Client: How does a nanobody grip a site that mixes aromatic rings with both kinds of charge, beside a polar loop? My target is a DUF4783 domain-containing protein from a Saprospiraceae bacterium.

Target: MMRILRICVFLFLSQLASGQNINGVFEAIRKVDLVALNVLFDNKMEYCYDNQIEFVDKTIALKALKAFLERNAPKSMTPMHKGNSKGDDSNFAIAIMESTNGKKFRFYIYAETIQGKTLVQELRIDKVN

Starting nanobody: QVQLQESGGGLVQAGGSLRLSCAASGRTSILRVMGWFRQAPGKEREFVAAINTKTGETYDADSVKGRFAISRDNAKNTVYLQMNSLKPEDTAVYYCAAARHTYLSPDPFVYSYWGQGTQVTVSS

Modelled complex:
Amino acid sequence: MMRILRICVFLFLSQLASGQNINGVFEAIRKVDLVALNVLFDNKMEYCYDNQIEFVDKTIALKALKAFLERNAPKSMTPMHKGNSKGDDSNFAIAIMESTNGKKFRFYIYAETIQGKTLVQELRIDKVN
Amino acid sequence: QVQLQESGGGLVQAGGSLRLSCAASGRTSILRVMGWFRQAPGKEREFVAAINTKTGETYDADSVKGRFAISRDNAKNTVYLQMNSLKPEDTAVYYCAAARHTYLSPDPFVYSYWGQGTQVTVSS
Repeated sequence: MMRILRICVFLFLSQLASGQNINGVFEAIRKVDLVALNVLFDNKMEYCYDNQIEFVDKTIALKALKAFLERNAPKSMTPMHKGNSKGDDSNFAIAIMESTNGKKFRFYIYAETIQGKTLVQELRIDKVN
Repeated sequence: QVQLQESGGGLVQAGGSLRLSCAASGRTSILRVMGWFRQAPGKEREFVAAINTKTGETYDADSVKGRFAISRDNAKNTVYLQMNSLKPEDTAVYYCAAARHTYLSPDPFVYSYWGQGTQVTVSS
């Protein structure tokens, strides 16, 4: 019994560590902390706003995100709960941002752990109706 | 850059079969899930099936379970949807979708890459 529990706890802790790093990305976005985001973004990444996904240097993605957050200042950033679907979802997370301008946006972040560091490799933003 | 191209749609009588194909091109090595959605006129996009491209694990919508089967050919970066026992209610535009995470999800929002769609029309 104790060995089975230790195995389950180890797997769970691995997933929690990945998810906690992704939650730090959402907090950095909420605060518009571009210095923190520069550390969290992979050097090349997928960036998508308005259904146009591009593979770009993080400097381009950060510039685009900065412009977006200037137009849509964050009021809140609320993580979404995923359904009870099968799969490993530790590598991505979704949050709803409400802007001070009254608009709402759905953020999708994909990240991987590379050499012990969890880095954002995809960011998508969609307007919520 | 990733692109998805569907093919194999068409007109078929009820009870018939079709096989859809979705060919991925570009940075295909990042794709870990591929799947199919469909959209009938005036309806929201509905999940059909998804497959993990590494493990071959599948997840099918209840509405098509036992009639449709998703499969893969990783050498061709292609997934297939075999559709059997087709019904008029299966009439829709069928869209290929893909994601770089491994979550076999019915939620279209978690899929980042989409094709243009292929029409399937099932006549009575």

Consultant: It has to cover the rings while offering partners to any polar groups it shields from water. The structures and outcomes I describe come from a predictive model, not measurement, and real binding may differ.

Client: What about Tyr113 to Ile, in the binder's CDR3 loop?

Consultant: Predicted affinity decreases sharply. The tyrosine rests against target Ile53, whereas isoleucine finds no lasting partner, perhaps for lack of reach. Binder Arg27 also loses its salt bridge to target Glu46.

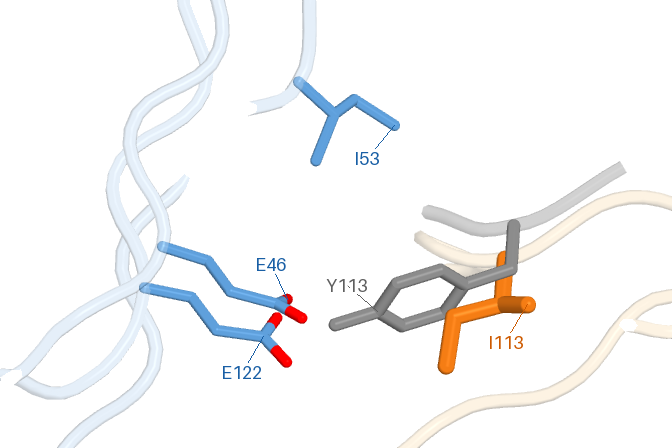
Tyr113 to Ile near target Glu46 and Ile53, with the old side chain gray, the new orange and target residues blue. Only one of the repeated predictions is pictured each time, with dashes for its possible hydrogen bonds; the text follows the consensus of the predictions, so the two can differ.

Client: And Tyr103 to Asn, also in CDR3?

Consultant: This is predicted to boost binding, and the candidate becomes the parent sequence, the base for further substitutions. Tyrosine lies against target Ser85 and Phe92. Asparagine keeps Phe92 and hydrogen-bonds to Ser85 and the backbone of Lys86 and Gly87, apparently suiting that polar loop.

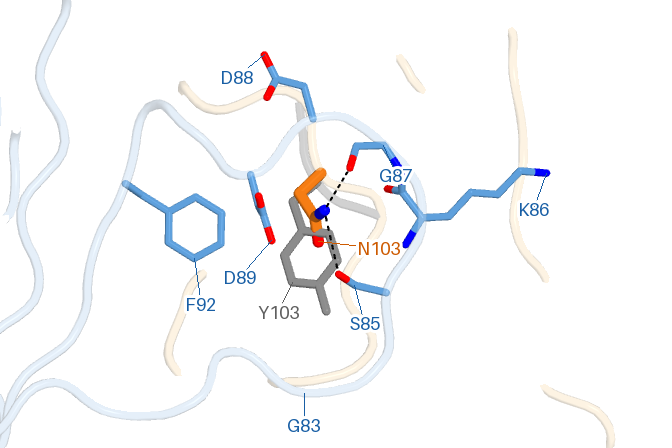
Tyr103 to Asn near target Ser85, Lys86, Gly87 and Phe92.

Client: Ser105 to Arg, Phe109 to Leu and Tyr111 to Leu, all in CDR3?

Consultant: That candidate is expected to be a much weaker binder. Phe109 covers target Ile94, Arg106, Tyr108 and Asp126; of these, leucine retains only Arg106. Binder positions 105 and 111 merely graze the target either way. The lost ring may matter, but its effect isn't isolated.

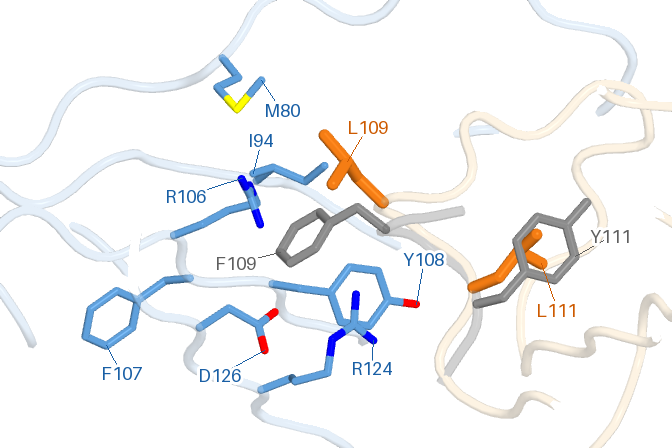
Phe109 to Leu and Tyr111 to Leu near target Arg106, Tyr108 and Arg124.

Client: What of Arg100 to Lys, Asn103 to Val and Phe109 to His in that loop?

Consultant: Predicted affinity increases, and all three enter the parent sequence. Lysine gives up hydrogen bonds to target Gln121 but pairs with Glu122 as well as Glu46. Valine drops asparagine's hydrogen bonds while staying against target Phe92. Histidine trades broad packing for a hydrogen bond to target Arg106. The credit belongs to the set.

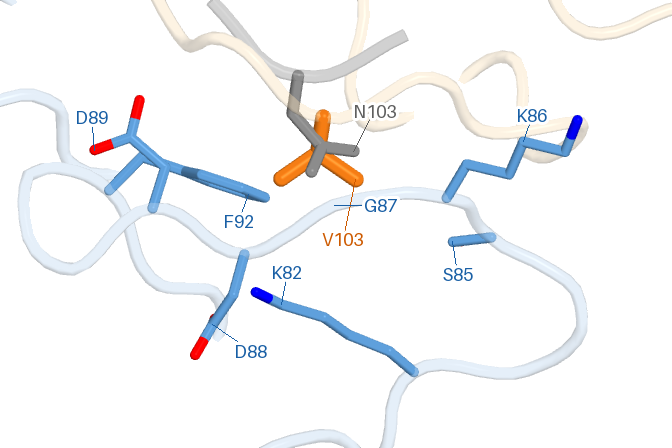
Asn103 to Val near target Asp88, Asp89 and Phe92.

Client: Arg27 to Met in CDR1, with Thr102 to His and Leu104 to Glu in CDR3?

Consultant: This one is less likely to bind, by the model. On the target side, Phe55 loses Arg27, Asp89 loses its hydrogen bonds with Thr102, and Lys86 loses its packing and backbone bond with Leu104. None of the replacements makes a firm contact.

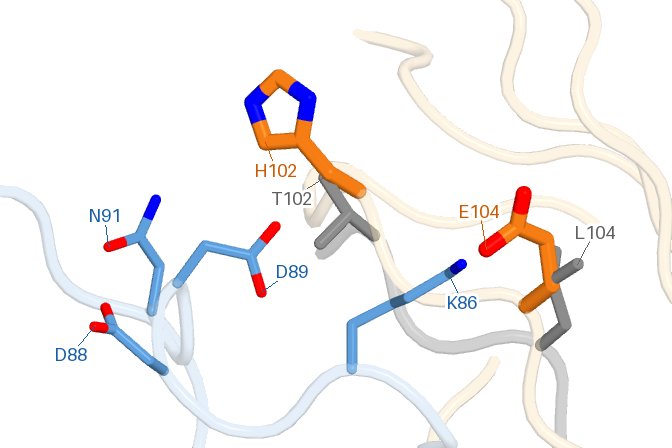
Thr102 to His and Leu104 to Glu near target Lys86 and Asp89.

Client: Pro106 to Tyr, in CDR3?

Consultant: Predicted affinity is essentially unchanged, so proline stays. Both residues touch target Asn84, and tyrosine adds a backbone hydrogen bond there. The contacts don't explain why that brings no benefit.

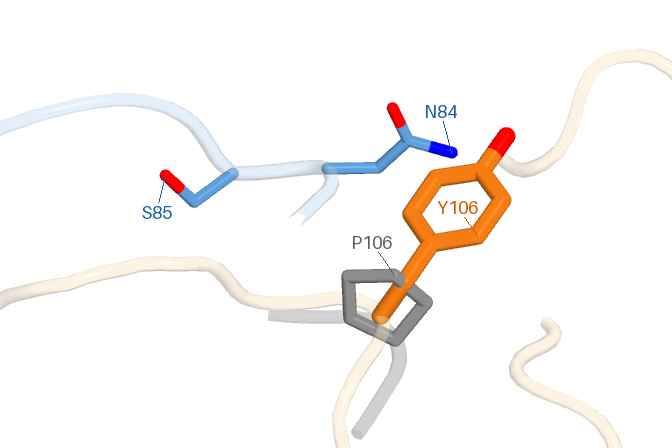
Pro106 to Tyr near target Asn84 and Ser85.

Client: How does His101 to Phe fare in CDR3?

Consultant: It is predicted to diminish binding greatly. Histidine nestles against target Asp89, Phe92, Tyr108 and Tyr110. Phenylalanine keeps Phe92 and Tyr110 but exchanges the others for residues including Gly83 and Asn84, and the nanobody shifts. The smaller, polar ring seems to fit better.

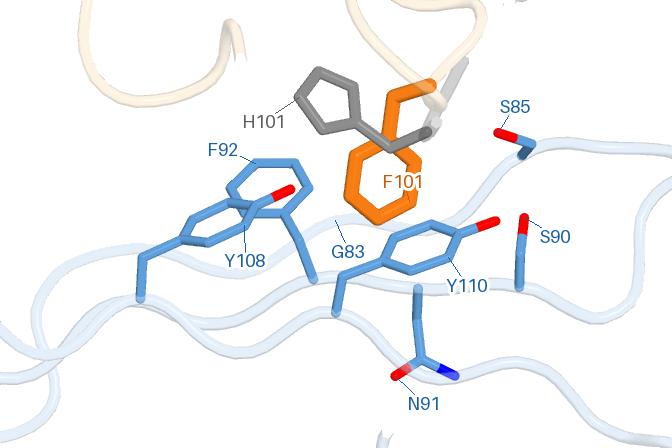
His101 to Phe near target Phe92, Tyr108 and Tyr110.

Client: Tyr59 to Gly in CDR2, together with Ser105 to Gly?

Consultant: The expected result is a weaker binder. Tyr59 lines the target from Asn84 to Lys86, and Ser105 by now hydrogen-bonds to target Ser85. Neither glycine holds a contact, and both may loosen their loops.

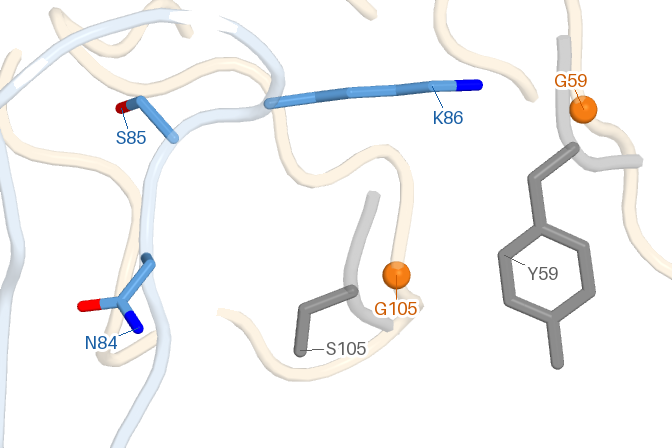
Tyr59 to Gly and Ser105 to Gly near target Asn84, Ser85 and Lys86.

Client: Val103 to Gln plus Tyr113 to Val?

Consultant: Predicted affinity decreases steeply. Glutamine adds hydrogen bonds to target Ser85 and Asp88, but binder Thr102 loses its bonds to target Asp89. Valine forfeits the hydrogen bond and packing that Tyr113 now has with target Glu46. Given the isoleucine result, I suspect the missing tyrosine.

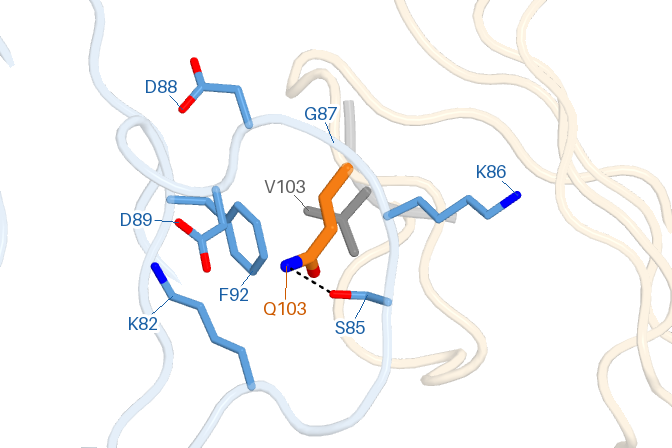
Val103 to Gln near target Ser85, Asp88 and Phe92.

Client: And Tyr113 to Asn alone?

Consultant: By the model, it is far less likely to bind. Asparagine can form hydrogen bonds, yet loses target Glu46. Polarity apparently cannot replace the length and surface of tyrosine.

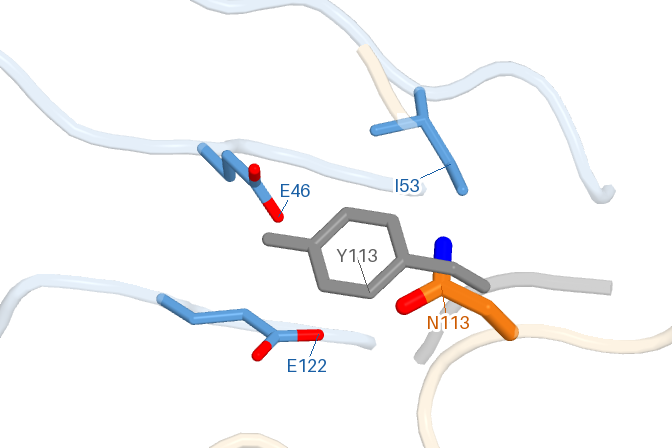
Tyr113 to Asn near target Glu46 and Ile53.

Client: Lys100 to Arg, Val103 to Ser and His109 to Tyr?

Consultant: Expected binding is about level, and the parent sequence stands. Tyrosine spreads over target Ile94 and Tyr108 and hydrogen-bonds to Asp126, while serine bonds to target Ser85. Arginine, however, loses the salt bridge to target Glu122. Gains and losses may cancel.

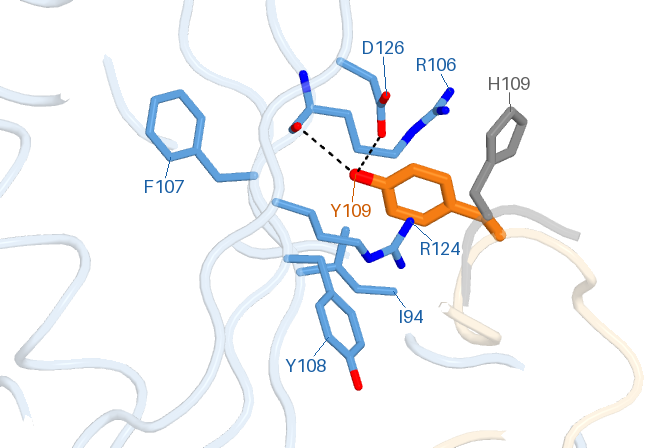
His109 to Tyr near target Ile94, Arg106, Tyr108 and Asp126.

Client: What about Thr102 to Ser, Ser105 to Asn and His109 to Phe?

Consultant: Together they are predicted to diminish binding. Ser102 lacks threonine's bonds to target Asp89, and Asn105 bonds to the backbone of target Lys82 instead of to Ser85. Phenylalanine covers more surface but cannot make histidine's hydrogen bond to target Arg106. Wider packing doesn't rescue this combination.

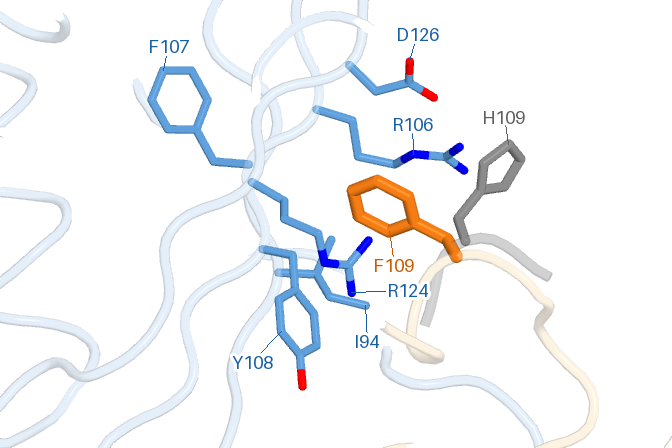
His109 to Phe near target Ile94, Arg106 and Tyr108.

Client: Lys100 to Arg, Leu104 to Phe and Val110 to Ile, within CDR3?

Consultant: This candidate is expected to be a weaker binder. Arginine again lacks the bridge to target Glu122, phenylalanine only repeats leucine's contacts with target Lys86, and isoleucine keeps target Phe92 but loses Ile94. The added bulk seems to buy little.

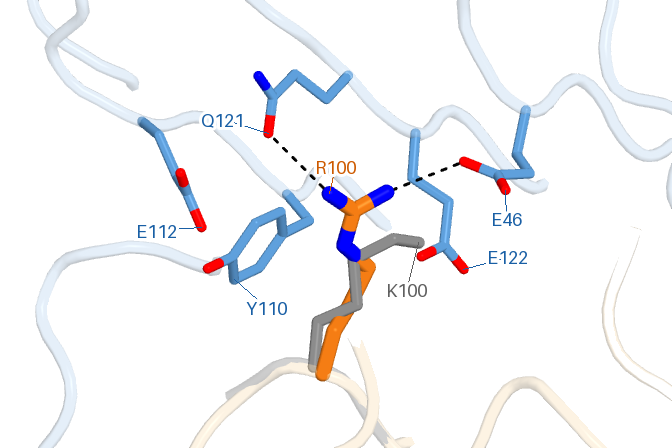
Lys100 to Arg near target Glu46, Gln121 and Glu122.

Client: Ala99 to Gly and Ser105 to Asp, both in CDR3?

Consultant: Predicted affinity increases, and both join the parent sequence. Position 105 switches its hydrogen bond from target Ser85 to His81, a plausible partner for a carboxylate. The nanobody repositions: its Tyr59 leaves target Ser85 and Lys86, while its CDR1 Arg32 bonds to target Ser85 and Ser90 and forms a salt bridge with Asp88. Neither residue at 99 has a stable target contact. Glycine might help the loop adjust, but the two effects can't be separated.

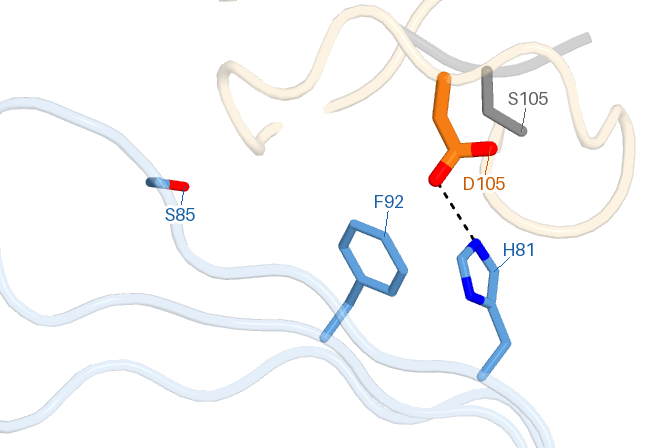
Ser105 to Asp near target His81, Ser85 and Phe92.

Client: Lys100 to Arg, Val103 to Glu and His109 to Phe?

Consultant: The model rates that much less likely to bind. Arginine makes neither of lysine's salt bridges, and phenylalanine loses the hydrogen bond to target Arg106. Where valine sits against target Gly83 and Phe92, glutamate only brushes Phe92, perhaps because its charge prefers water. Binder Arg32 loses hydrogen bonds too.

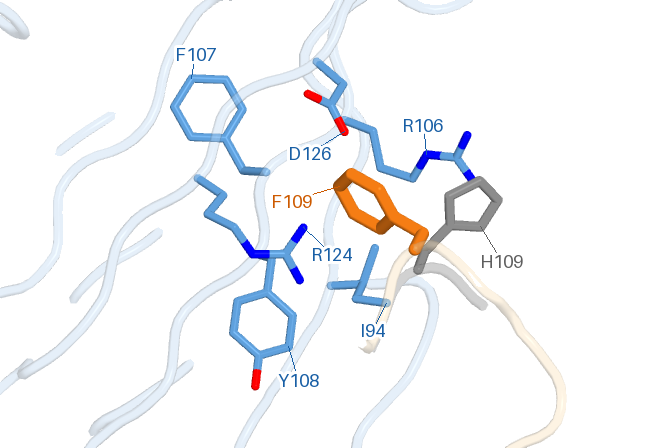
His109 to Phe near target Arg106, Tyr108 and Asp126.

Client: Which candidate comes out best overall?

Consultant: The one carrying Ala99 to Gly, Arg100 to Lys, Tyr103 to Val, Ser105 to Asp and Phe109 to His. It is expected to be a far stronger binder than the start, and its interface is predicted with confidence.

Its sequence: QVQLQESGGGLVQAGGSLRLSCAASGRTSILRVMGWFRQAPGKEREFVAAINTKTGETYDADSVKGRFAISRDNAKNTVYLQMNSLKPEDTAVYYCAAGKHTVLDPDPHVYSYWGQGTQVTVSS

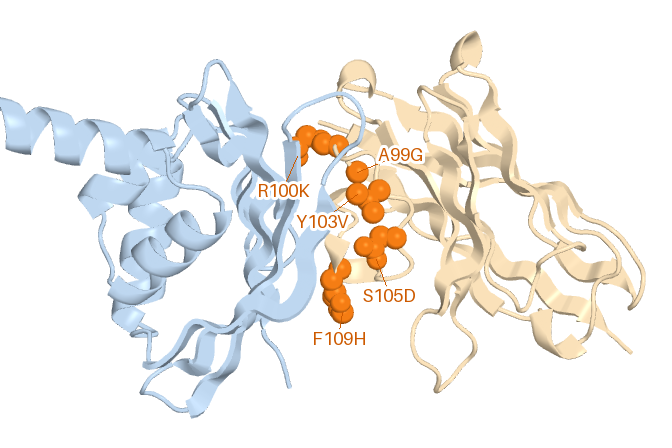
The final complex, with the target pale blue, the binder pale orange and substituted side chains as orange spheres.

Client: So what does this target want?

Consultant: The predictions favor a CDR3 that pairs polar groups around an aromatic patch. The clearest preferences, from single substitutions, are binder Tyr113 reaching target Glu46 and Ile53, and binder His101 against target Phe92 and Tyr110.

Combined substitutions suggest lysine at 100 between target Glu46 and Glu122, a compact residue at 103 against target Phe92, aspartate at 105 facing target His81 along with glycine at 99, and a hydrogen-bonding ring at 109 beside target Arg106. Binder Arg32 and Thr102 hold the polar loop.

The predictions argue against shortening Tyr113 or putting phenylalanine at 101 and, less certainly, against leucine at 109, glutamate at 103, or stripping away the side chains that meet the target's loop.